Minibinder design against a DUF732 domain-containing protein from Actinomycetes

Target sequence: MKRLLLLAGLSAMVGLAAPAHAAPSGVDGQFLATLSGAGLSHRASDQATVSAGRAVCQLMDAGLSPMDTVVAVQATNPGFTIQTAGQFAAISTAHYCPEHM

Starting binder sequence: DDDDDDDDEAKELAKAAKEAIDELEEAVEEAAEEAEDDEEIAEDFNYLIDLIKHFKDFMNKSKMSPRTKVLIADFNLKVVFEDFEDVKARAA

Predicted structure:
Amino acid sequence: MKRLLLLAGLSAMVGLAAPAHAAPSGVDGQFLATLSGAGLSHRASDQATVSAGRAVCQLMDAGLSPMDTVVAVQATNPGFTIQTAGQFAAISTAHYCPEHM
Amino acid sequence: DDDDDDDDEAKELAKAAKEAIDELEEAVEEAAEEAEDDEEIAEDFNYLIDLIKHFKDFMNKSKMSPRTKVLIADFNLKVVFEDFEDVKARAA
């Protein structure tokens, strides 16, 4: 896992033994899959999406109310309704900081 | 609600964040020009530009405290920067 940089050229050999699709990490992969299933697929990268999800937790840790956090998500995502921003924040919280639920 | 010392400091930080957001916007615009031949990459950069403009409009119109705005600006910069770095990697 921590040696993924060295093994990038060997992924073809690993594919025979590994039945699952590789995810960036366990919780990050689960987060991205949940977003996709909810119809929140991002045009941007998986890494940026994960960073946004973890940043939701950072805002709440810094003292933002859940509603202000949802507004922040909406403010940084053109085309998000308040409902869509709320879904993103809830999924982020459930995966990265469930203590804020 | 109204903490005068925090309010003044937060206003300066919000101004600095706006300047950082403007610099990031310029960098994304430059990258988008370099990637014009790749429609998918260009669309991703143009989305980031739209995101930045959308956020700047929020910062100008929001009634949230300056302190809250600084936290949200930090959030926006993190999200945009991560996405920008990833799109650049795909464009390379």

Every effect reported here rests on a computer model of the complex, so structures and outcomes alike are predicted rather than measured.

Round 1. The predicted affinity conferred by H54Y, in binder helix 2, roughly equalled that of the parent sequence, which was kept. Like histidine, tyrosine hydrogen-bonded to the backbone of target Q74 and lay against A75 and P78. It also reached target N77, but the pose shifted, and gains and losses elsewhere may have cancelled out.

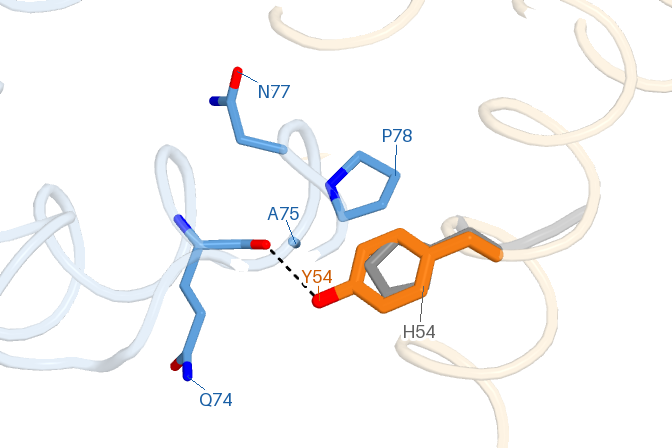
H54Y beside target Q74, A75, N77 and P78, with the old side chain gray, the new one orange and target residues blue. The close-ups each come from a single predicted structure, whose polar contacts are dashed; the description keeps to bonds found in a majority of the models.

Round 2. Incorporating I72V, in helix 3, was predicted to reduce affinity, and the edit was dropped. Isoleucine had rested on target A72, whereas the variant had no reliable pose. Valine is one carbon shorter and may not reach so small a partner.

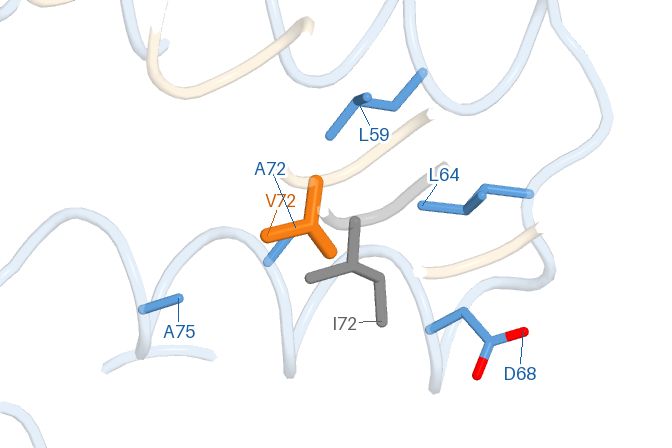
I72V with target L64, D68 and A72.

Round 3. For D44N/L51F/K78R, the predicted change in binding was a decrease, so the parent sequence stayed. In helix 2, D44 had grazed target R43 and L51 had covered target T76 and P78. In helix 3, K78 had hydrogen-bonded to target Q58. The variant could not be placed with confidence, leaving the cause unresolved.

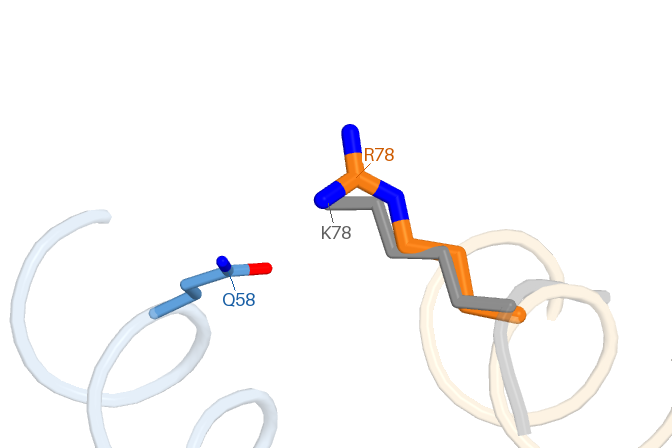
K78R with target Q58.

Round 4. With M64Q/I72V/D83F, predicted affinity trailed that of the parent sequence, and the set was discarded. No dependable pose emerged. Binder loop residue M64 had touched target D68 and V71, and D83 in helix 3 had hydrogen-bonded to the backbone of target S45, which a phenylalanine side chain cannot do. I72V had already been unfavorable alone, so the other edits could not be judged.

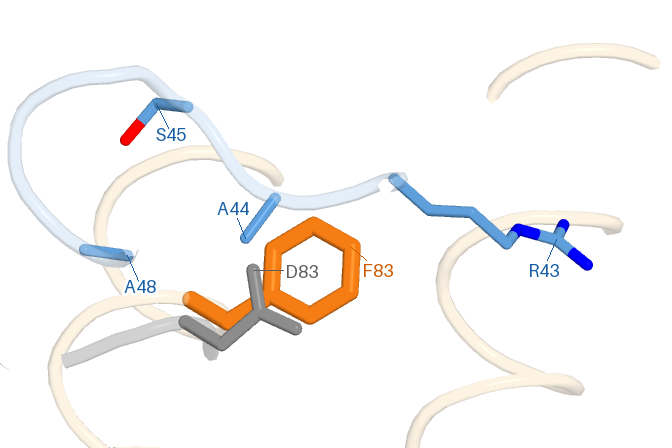
D83F with target R43, A44, S45 and A48.

Round 5. Incorporating F75Y, in helix 3, was predicted to boost affinity, and the variant became the parent sequence. Phenylalanine had sat among target A52, A55, A72, V73 and T76. Tyrosine kept those contacts, added V56 and L59, and hydrogen-bonded to the backbone of A52. Its hydroxyl probably anchored the ring in this largely nonpolar pocket. Nearby, binder N76 gained a hydrogen bond to target T76, while H54 lost its bond to target Q74.

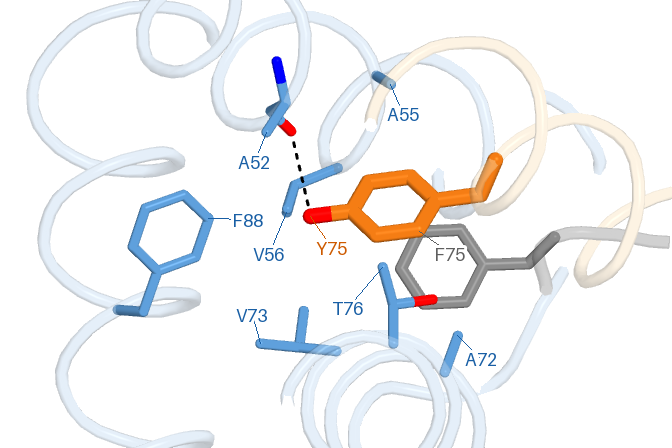
F75Y among target A52, A55, V56, A72, V73 and T76.

Round 6. The computed effect of L71P/Y75F/D86E, all in helix 3, was weaker binding, and none was retained. L71 had leaned on target A62, whereas proline, which tends to disrupt helices, only brushed target L59 and L64. F75 lacked the bond to target A52, and E86 lost the one D86 had made to target S45. The pose moved, and any of the three could have contributed.

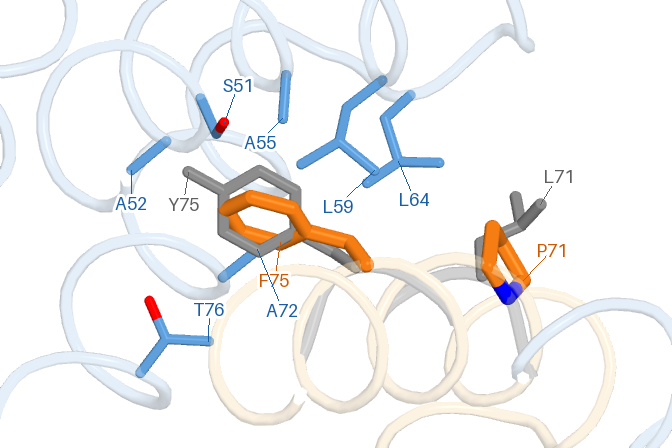
Y75F and L71P with target A52, A55, L59, L64 and T76.

Round 7. The modelled affinity conferred by H54W/Y75L/D86L fell far below that of the parent sequence, which stood. The variant's placement was uncertain. The leucines removed the side chains that had hydrogen-bonded to target A52 and S45, and tryptophan added bulk where H54 had met target A75 and P78. Losing the pocket-filling ring was a plausible cause, though it was not tested alone.

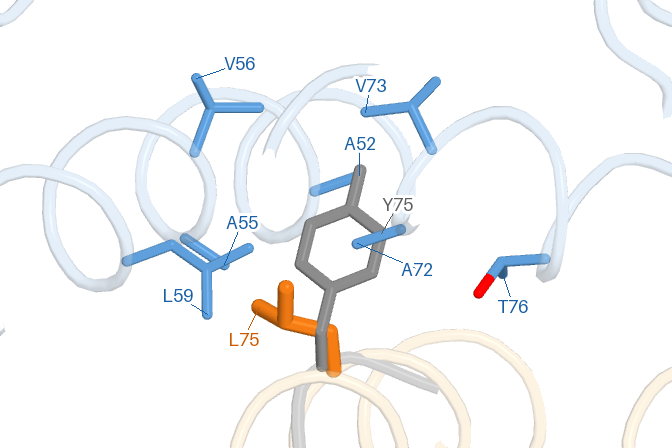
Y75L among target A52, A55, V56, L59 and V73.

Round 8. Incorporating Y47W/L71V/D86S was expected to reduce affinity, and the set was dropped. In helix 2, W47 extended the tyrosine's contact with target R43 to A44 and P78. V71 still met target A62, but S86 gave up the hydrogen bond to target S45. In the shifted pose, binder Y75 lost its bond to target A52 and some packing, which may have outweighed the gains.

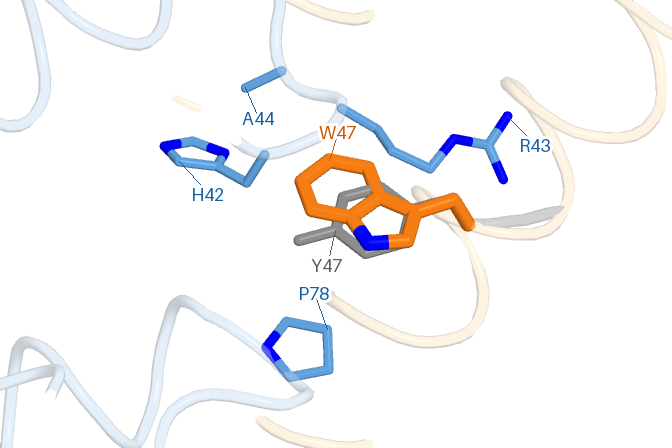
Y47W with target H42, R43, A44 and P78.

Round 9. For E43D/Y47W/H54Y, all in helix 2, the predicted change in binding was an increase, and all three were carried forward. Binder E43 had skimmed target R43, while D43 made no lasting contact. W47 lay against target R43, as tyrosine had, and Y54 restored the hydrogen bond to the backbone of target Q74. The pose also shifted. H54Y had been neutral alone and Y47W had been part of a rejected set, so neither could be given the credit.

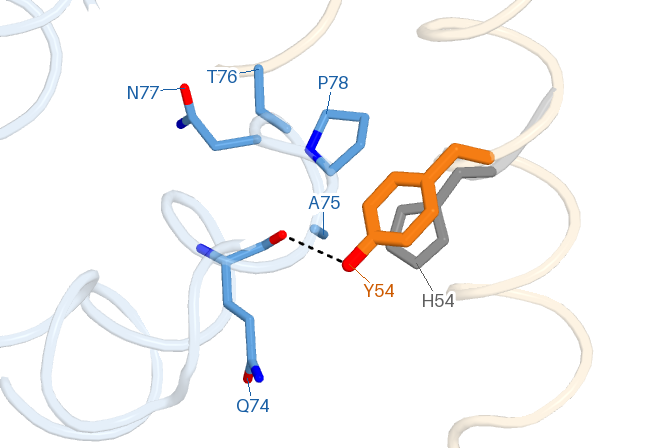
H54Y with target Q74, A75 and P78.

Round 10. The predicted affinity conferred by V80F, in helix 3, trailed that of the parent sequence by a wide margin, and valine stayed. It had made only glancing contact with target R43 and T76. The variant had no trustworthy pose, suggesting that there was too little room for a ring.

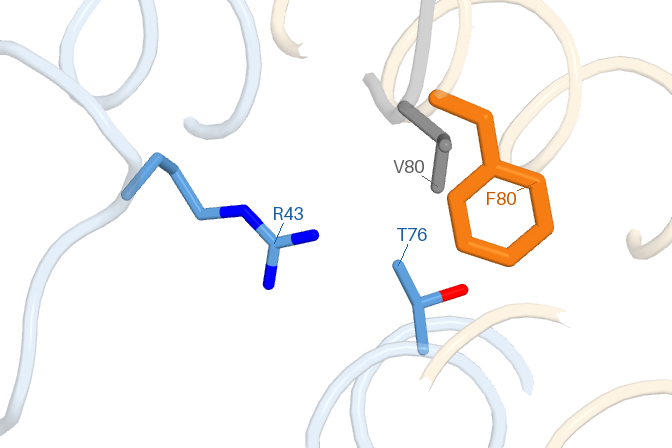
V80F with target R43 and T76.

Round 11. Incorporating F55M/F58R/V79T was predicted to reduce affinity sharply, and the parent sequence was kept. In helix 2, M55 largely lost the phenylalanine's contact with target A75, and R58 traded packing on target V71, Q74 and A75 for a hydrogen bond to Q74. In helix 3, T79 hydrogen-bonded to target R43 but lost valine's contact with T76. The pose moved, and binder Y75 lost its bond to target A52. The new polar contacts apparently could not replace the nonpolar packing.

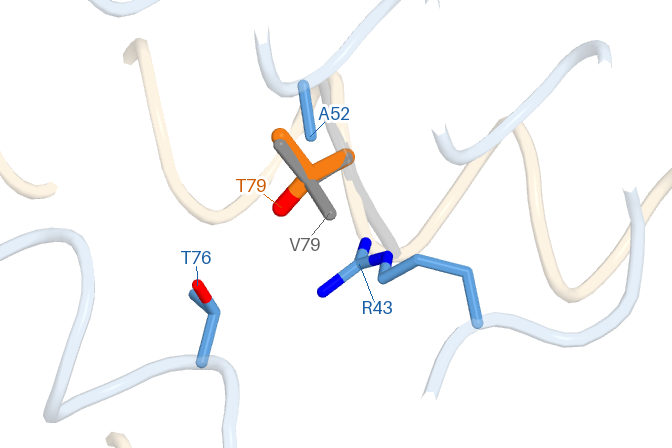
V79T with target R43, A52 and T76.

Round 12. The computed result for F58D/Y75F/E82D was a large decrease in binding, and the edits were discarded. The model found no convincing pose. D58 put a charge where a ring had covered target V71 and A75, F75 lacked the hydroxyl that bonded to target A52, and D82 shortened a helix 3 side chain that had bonded to target Q47. Their separate effects were unknown.

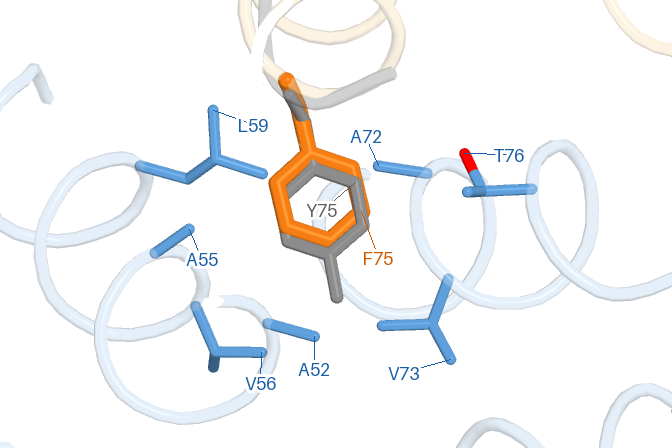
Y75F among target A52, A55, V56, L59 and V73.

Round 13. With D3E/E12K/D83Q, predicted affinity exceeded that of the parent sequence, and the variant replaced it. Binder positions 3, in the N-terminal loop, and 12, in helix 1, had no steady target contact before or after. Q83 gave up aspartate's salt bridge with target R43 and hydrogen-bonded to the backbone and side chain of target S45. Binder D44 took over the bridge, and the backbone of binder D43 also bonded to R43. This rearrangement may explain the gain, although D83Q was not isolated.

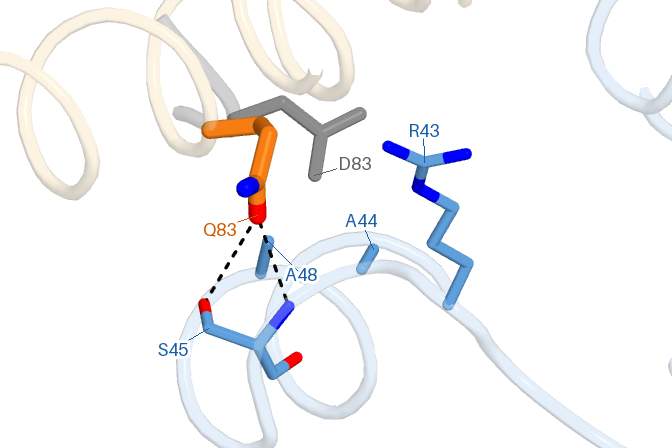
D83Q with target R43, A44, S45 and A48.

Round 14. Incorporating Y54H/R67Y/K78Y was expected to lower affinity greatly, so none was adopted. H54 lacked the tyrosine's bond to target Q74. In helix 3, Y67 reached the backbone of target A62, where arginine had made no stable contact, and Y78 exchanged lysine's hydrogen bond to target Q58 for packing on S51. The pose shifted and binder Q83 lost a bond to target S45, so the cost may have been spread across the interface.

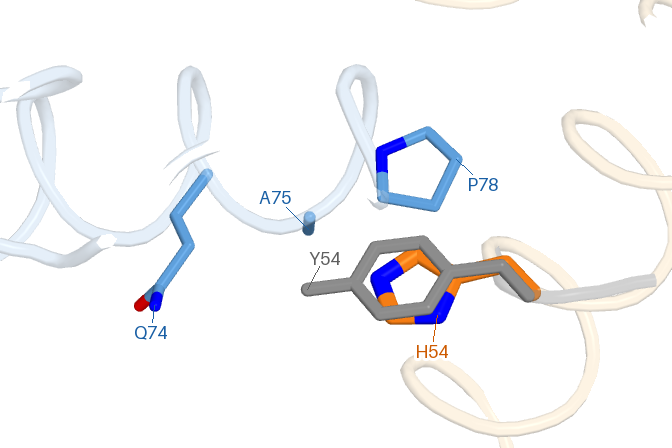
Y54H with target Q74, A75 and P78.

Round 15. For D44F/I72V/E82Q, the predicted change in binding was a steep decrease, and the parent sequence remained. The variant could not be reliably positioned. F44 could not form aspartate's salt bridge with target R43, Q82 removed a charge beside target Q47 and A48, and V72 repeated an edit that had been unfavorable alone.

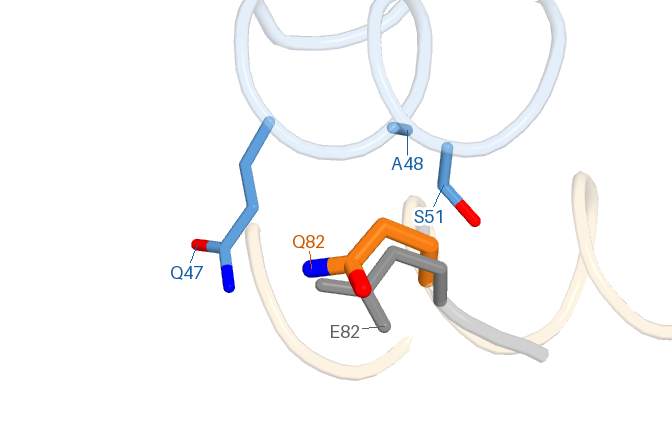
E82Q with target Q47, A48 and S51.

Round 16. The predicted affinity conferred by L51N, in helix 2, exceeded that of the parent sequence, and the edit was kept. Leucine had touched target T76 and P78, while asparagine touched only P78. Binder Y54 and F58 also lost contacts with target Q74. These changes did not explain the improvement.

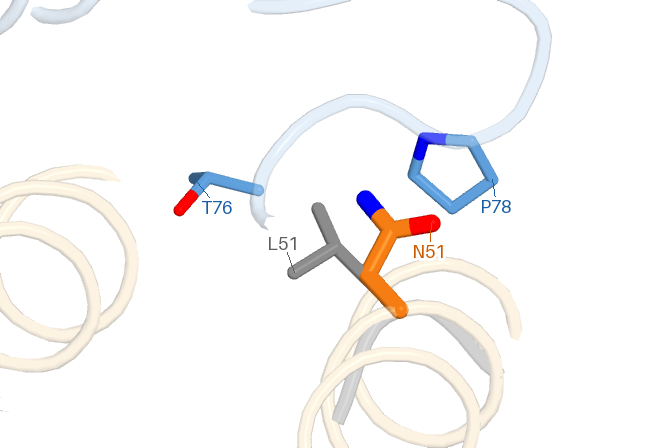
L51N with target T76 and P78.

The round 16 design was the best overall, with a confidently modelled interface and far stronger predicted binding than the start. It carried D3E/E12K/E43D/Y47W/L51N/H54Y/F75Y/D83Q.

Final binder sequence: DDEDDDDDEAKKLAKAAKEAIDELEEAVEEAAEEAEDDEEIADDFNWLIDNIKYFKDFMNKSKMSPRTKVLIADYNLKVVFEQFEDVKARAA

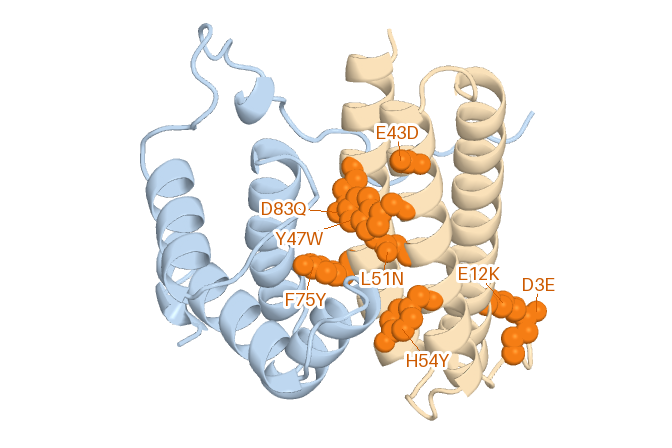
The final complex, with the target pale blue, the binder pale orange and side chains that differ from the start as orange spheres.

The predictions favored a binder that presents helices 2 and 3 to this target. The clearest preference was tyrosine at binder position 75, filling the pocket of target A55, V56, L59, A72, V73 and T76 and bonding to the backbone of A52. Single edits also supported isoleucine at 72, against target A72, and asparagine at 51, beside target P78.

Evidence from combined edits was less direct. It favored aromatic side chains at binder positions 54, 55 and 58 over target V71, A75 and P78, and at 47 against target R43. Around that core, the best model used binder D44 to pair with target R43, and binder N76, K78, E82 and D86 to hydrogen-bond to target T76, Q58, Q47 and S45 respectively.

The predictions argued against shortening binder I72 or putting a bulky ring at 80. More tentatively, they disfavored removing the hydroxyl or ring at 75, placing a charge at 58, or introducing proline into helix 3.